Scientist: The target is an NrdI family protein from Limosilactobacillus, and the site is a surface made mostly of loops. We start from a 92-residue minibinder.

Target sequence: MDNKRIKIVYMSFSGNVRSFTHRLQEYATQQHHLNNENPLIDLLEISEETLPTESDSKFFVLLPTYMIGGSRFTPTLTEILTTPMHDYLESYDNVKRCAGIIGSGNLTLGKMYVITAKTYAKEYGLPLLDAFESRGTTRDIERIYKILTDKANEDSLM

Starting binder: SEEELKQIEKIGKDFETEFTTLFNKIMKESGGKVSSASEYELRKIASKAIIRILRMKEKYPDNPEVMAAAQKLQDAVTVEYQQKVYKYDENN

The predicted pose of the binder on its target:
Amino acid sequence: MDNKRIKIVYMSFSGNVRSFTHRLQEYATQQHHLNNENPLIDLLEISEETLPTESDSKFFVLLPTYMIGGSRFTPTLTEILTTPMHDYLESYDNVKRCAGIIGSGNLTLGKMYVITAKTYAKEYGLPLLDAFESRGTTRDIERIYKILTDKANEDSLM
Amino acid sequence: SEEELKQIEKIGKDFETEFTTLFNKIMKESGGKVSSASEYELRKIASKAIIRILRMKEKYPDNPEVMAAAQKLQDAVTVEYQQKVYKYDENN
Repeated sequence: MDNKRIKIVYMSFSGNVRSFTHRLQEYATQQHHLNNENPLIDLLEISEETLPTESDSKFFVLLPTYMIGGSRFTPTLTEILTTPMHDYLESYDNVKRCAGIIGSGNLTLGKMYVITAKTYAKEYGLPLLDAFESRGTTRDIERIYKILTDKANEDSLM
Repeated sequence: SEEELKQIEKIGKDFETEFTTLFNKIMKESGGKVSSASEYELRKIASKAIIRILRMKEKYPDNPEVMAAAQKLQDAVTVEYQQKVYKYDENN
């Protein structure tokens, strides 16, 4: 298998996740150049304008956490911003090609830390593989690349 | 600036038109209740509006007039969505 590839389907609201996924993709390219067994990473950003298409491969999902409300006029915290990702997963049964979820969040949310990713994982019975804060660190990139690579190897050996 | 505020106003107008049109249709067809399926369609309209607002905030973070207008609209969209979905929930 000459060019092993991992696909990541993600959303980004503030650019934090987009920054992380592009740095992760660059890291994957560097690792692939060192050893061709290290997979490359393909990225698909889901936006509010995305018309869902059927995924041609298995993929991982990376979801930010953004709650609305929690103010005097709207005290209830609500998550609705990842609805385009939910729509993508429901379209063409894409979710059956999803191997796991990574969450991005902010620890200041306390119990709500990465709640969106946790909710998707529970809804679909998918593993919540890892999480990181904000843009993520170099250590987060290295750790998550290994987790995704290990998970992809497990699934491909079936 | 004036052009950026017009963009925020357009986001709000598009949201109001789309959300109110669908909500009125739901009320007429369902006899005043919001089902889970209807809530999902309302959610799509609200999420689109709020994502567009967040992109304005990302693009103009150092413009206090744009940031204030965007936040005010985000709050208004949030209030409208929560009020309509929760008040008329079919399980209430």

How do they meet?

Colleague: The binder uses its second and third helices. Its I50, I51 and L54 cover a hydrophobic patch that includes target F13, Y66, I68 and L81, while helix 3 follows the target loop around T74. All the structures and outcomes we discuss are computed from models of the interface, not measured.

Scientist: What happens with R52→K + L54→K + Q82→R?

Colleague: It is a large predicted loss, with no reliable placement of the binder. In the parent, R52 pairs with target E49, L54 lies against target F13 and Y66, and Q82 hydrogen-bonds to target T76 and T78. Burying a lysine beside those aromatic rings may be costly, but the three effects cannot be separated.

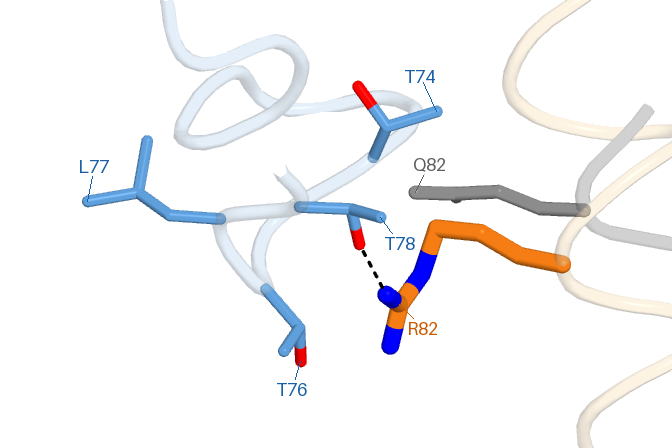
Q82→R near target T74, T76 and T78, with the old side chain gray, the new one orange and target residues blue. Throughout, dashed lines are the polar contacts of just the one model drawn; only those that persist from model to model count as bonds in the text.

Scientist: And R43→V, in helix 2?

Colleague: That is predicted to be beneficial, and the mutant becomes the parent. Arginine touches target I80 and T83, whereas valine meets target L81. Binder Y40 leaves target T83 and H86 for that same leucine, and binder S47 gains a hydrogen bond to its backbone. The smaller, nonpolar residue seems to let the helix settle around target L81.

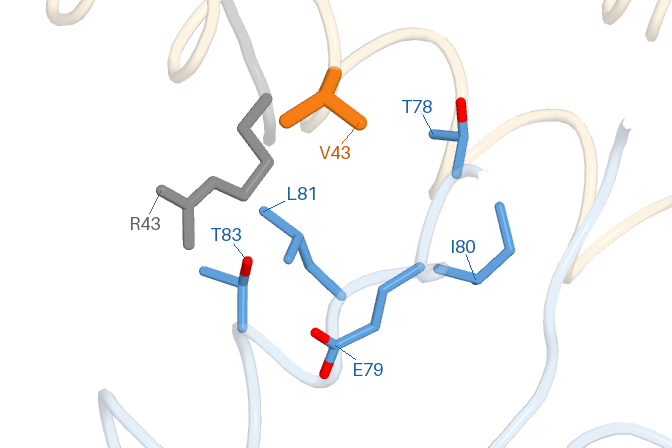
R43→V with target I80, L81 and T83.

Scientist: What about E58→Q, farther along that helix?

Colleague: The mutant is predicted to bind much more weakly. Glutamate touches target S14 and G15 and forms a salt bridge with target R18. Glutamine keeps only S14, and the binder shifts. Losing the charge pair may be responsible, even though binder R55 also loses an unfavorable approach to R18.

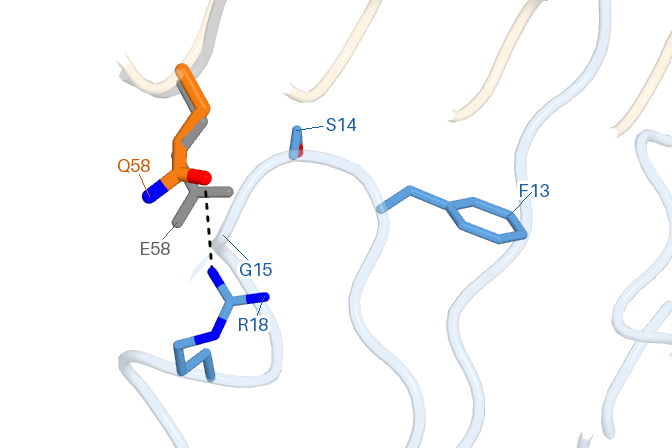
E58→Q beside target S14, G15 and R18.

Scientist: How does R52→Y fare?

Colleague: It is strongly disfavored by the calculation, which finds no dependable bound arrangement. The parent's arginine only grazes target E48, so direct contacts explain little. Its positive charge might suit this acidic stretch of the target.

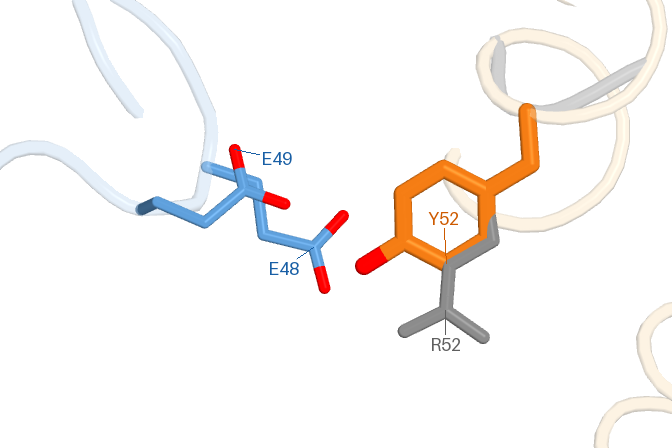
R52→Y overlaid on the parent's pose, near target E48 and E49.

Scientist: What does A46→Y do?

Colleague: It is expected to reduce affinity sharply. Alanine has no consistent partner, and tyrosine reaches target I80. However, binder K48, I50 and E58 lose touch with target E48, Y66 and G15, respectively. The bulky ring may gain its contact by disturbing the fit along helix 2.

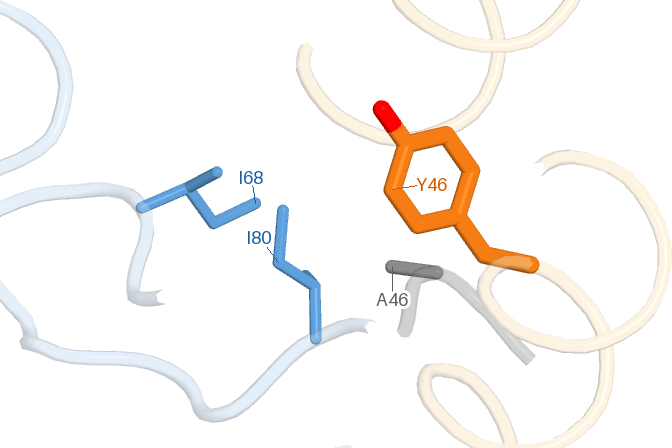
A46→Y with target I68 and I80.

Scientist: And I51→A?

Colleague: That brings a large predicted loss. Isoleucine rests against target F13 and I80, while alanine touches target E48 instead. Binder Y40 and K44 gain polar interactions with target D87, but binder Y40 and V43 let go of target L81. The new interactions apparently cannot replace hydrophobic bulk at the center.

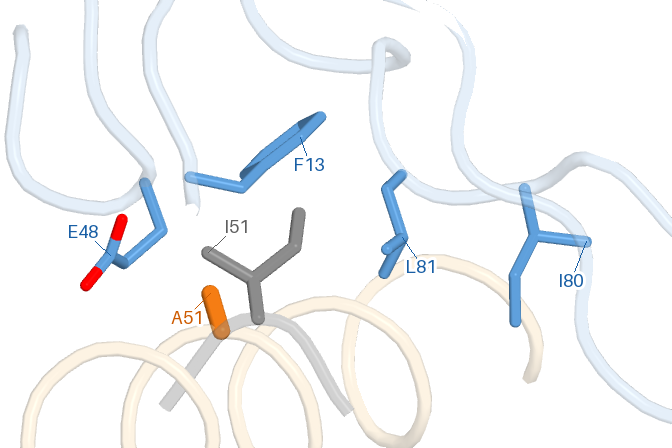
I51→A among target F13, E48, I80 and L81.

Scientist: What about I51→Q?

Colleague: It is predicted to be highly deleterious, and no trustworthy complex emerges. Glutamine offers similar bulk but would put a polar amide against target F13 and I80. Together with alanine, it suggests that this position needs both size and nonpolar character.

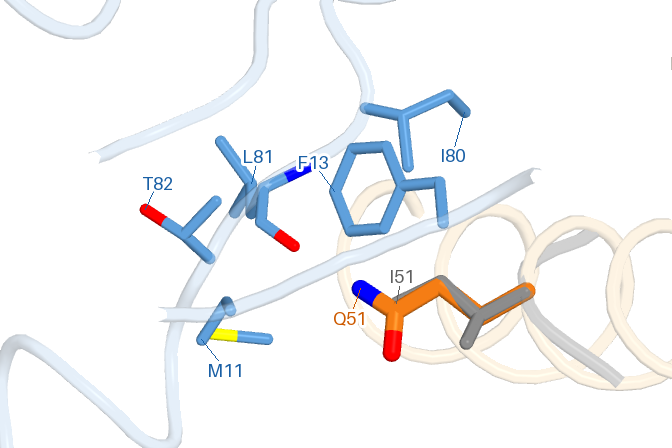
I51→Q overlaid on the parent's pose, near target F13, I80 and L81.

Scientist: In helix 3, what comes of Q82→E?

Colleague: A predicted gain, so E82 joins V43 in the parent. Both side chains touch target T74 and T76 and hydrogen-bond to the T76 backbone. Glutamate adds contact with target P75 and trades a hydrogen bond to target T78 for one to the T76 side chain. A carboxylate can accept bonds from both a backbone NH and a threonine hydroxyl, which probably suits this loop.

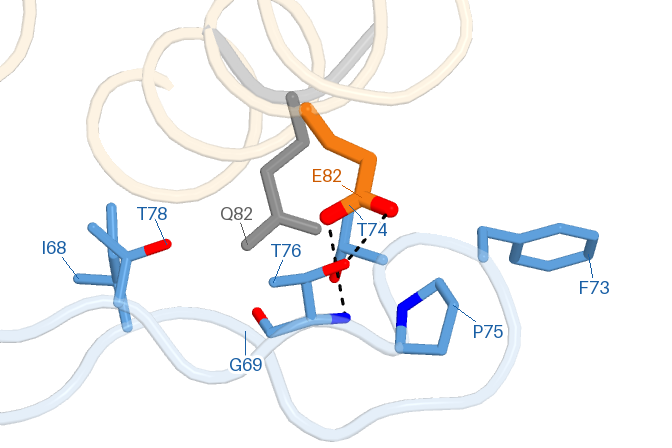
Q82→E beside target T74, P75, T76 and T78.

Scientist: How about V43→Q + E58→Q + V79→I?

Colleague: This mutant is predicted to bind more tightly, and all three changes carry forward. Q43 retains target L81, reaches target T78 and hydrogen-bonds to the backbone of target E79. Q58 keeps target S14 and G15 without the R18 salt bridge, and I79 touches target T74 as valine does. Binder Y86 gains a hydrogen bond to target T78, while binder E82 loses some packing against T76. Since E58→Q alone is disfavored in an earlier parent, the other changes may be compensating for it.

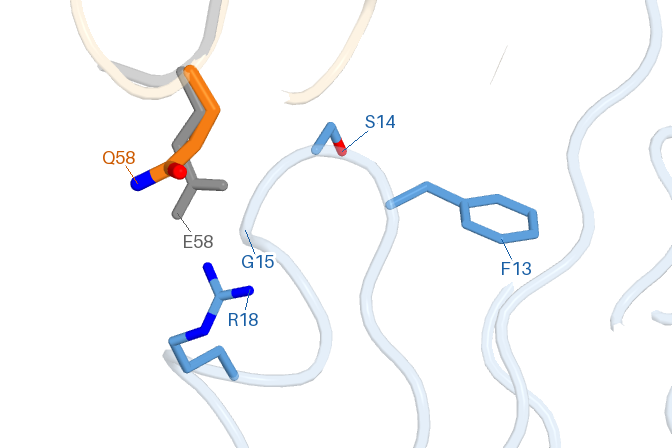
E58→Q in the triple mutant, with target F13, S14, G15 and R18.

Scientist: What if we make Q43→V in this parent?

Colleague: The calculation strongly disfavors it. Valine keeps target L81 but gives up target T78 and the bond to the E79 backbone. This reversal isolates position 43, suggesting that glutamine's reach and amide matter greatly in this background.

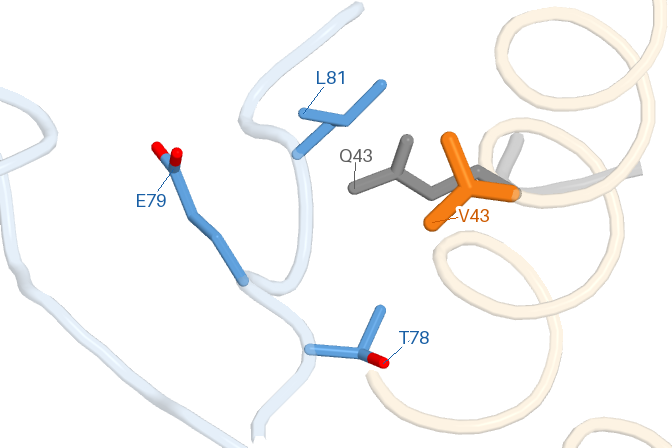
Q43→V with target T78, E79 and L81.

Scientist: And next door, K44→I?

Colleague: Predicted binding is far weaker, and the binder's placement becomes uncertain. Lysine only brushes target L81 and T83, so its contacts do not account for so large an effect.

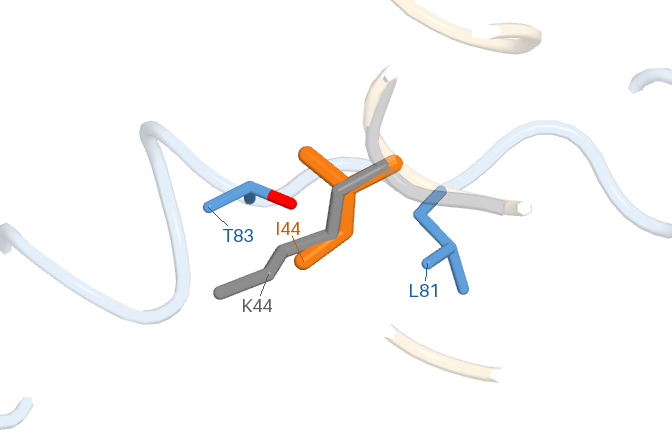
K44→I overlaid on the parent's pose, near target L81 and T83.

Scientist: What is the effect of Y40→E?

Colleague: It is expected to reduce affinity greatly, with no convincing docked structure. Tyrosine lies against target L81, and a charged carboxylate is probably a poor substitute for a ring beside that leucine.

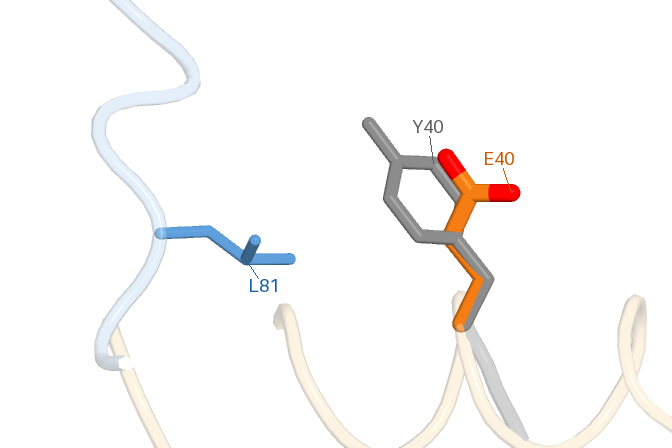
Y40→E overlaid on the parent's pose, beside target L81.

Scientist: How does Q74→I, in helix 3, compare?

Colleague: It is predicted to be neutral, so the parent keeps Q74. Glutamine's hydrogen bond to target Y66 gives way to a glancing contact, while binder R55 gains a salt bridge with target E49. Either these offset each other or the hydrogen bond contributes little.

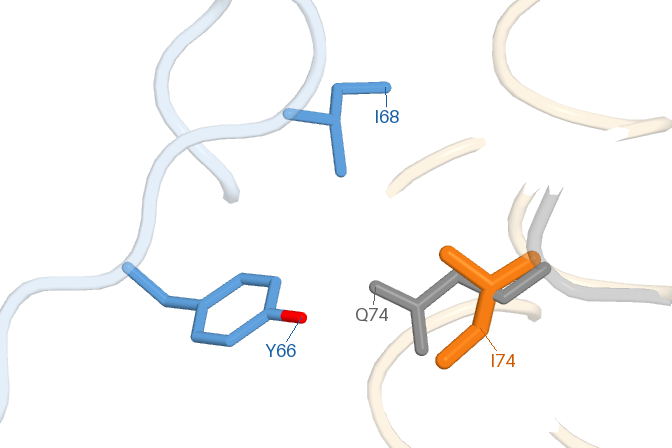
Q74→I near target Y66 and I68.

Scientist: What about Q43→T + Q58→N + E82→M?

Colleague: Together they give a large predicted loss. T43 touches target I80 in place of T78, E79 and L81. N58 keeps target S14 and trades G15 for a bond to the F13 backbone. M82 meets target I68 and T74 but lacks glutamate's hydrogen bonds to T76. The binder moves, and its Y40 contact and S47 hydrogen bond with target L81 disappear. Lost bonds along the loop are a plausible cause, though no single change can be blamed.

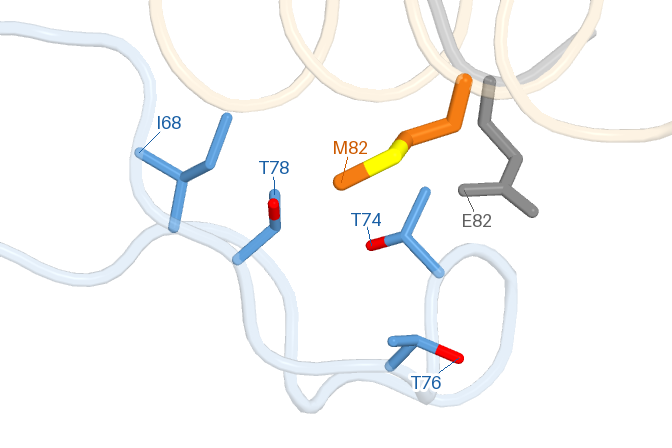
E82→M with the parent overlaid on the mutant's pose, near target I68, T74, T76 and T78.

Scientist: And Y81→L?

Colleague: That is predicted to be strongly deleterious. The binder's tyrosine leans on target T78, whereas leucine finds no lasting contact, and the binder changes position. The longer aromatic side chain may brace helix 3 against the loop.

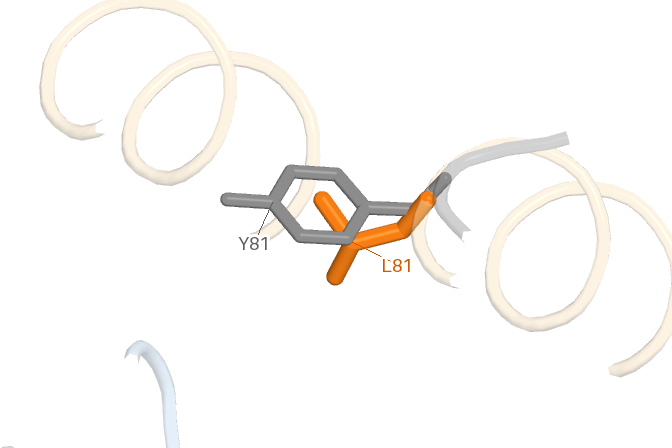
Y81→L with the parent overlaid on the mutant's pose.

Scientist: Which design comes out best overall?

Colleague: The one carrying R43→Q + E58→Q + V79→I + Q82→E, a large predicted gain over the start.

Final binder: SEEELKQIEKIGKDFETEFTTLFNKIMKESGGKVSSASEYELQKIASKAIIRILRMKQKYPDNPEVMAAAQKLQDAVTIEYEQKVYKYDENN

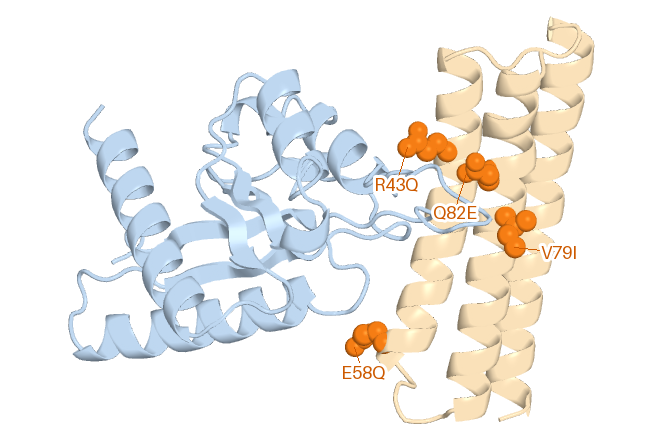
The final complex, with the target pale blue, the binder pale orange and side chains that differ from the start as orange spheres.

Scientist: So what does this target want from a binder?

Colleague: The predictions favor a hydrophobic center flanked by hydrogen bonds to the target's loops. Binder I50, I51 and L54 cover target F13, Y66, I68 and I80, with the clearest evidence for a sizeable nonpolar residue at 51. Around them, the favored binder residues are glutamine at 43, bonding to the target E79 backbone, and glutamate at 82, bonding to target T76. Binder S47 also bonds to backbone, though it is never varied. Tyrosines at binder 40 and 81 are favored against target L81 and T78, respectively.

On the binder, the predictions argue against a small or polar residue at 51, a bulky ring at 46, an acid at 40, and hydrophobic replacements for K44 or R52, however slight their contacts look. Removing the charge at 58 appears acceptable only alongside other changes, here glutamine at 43 and isoleucine at 79.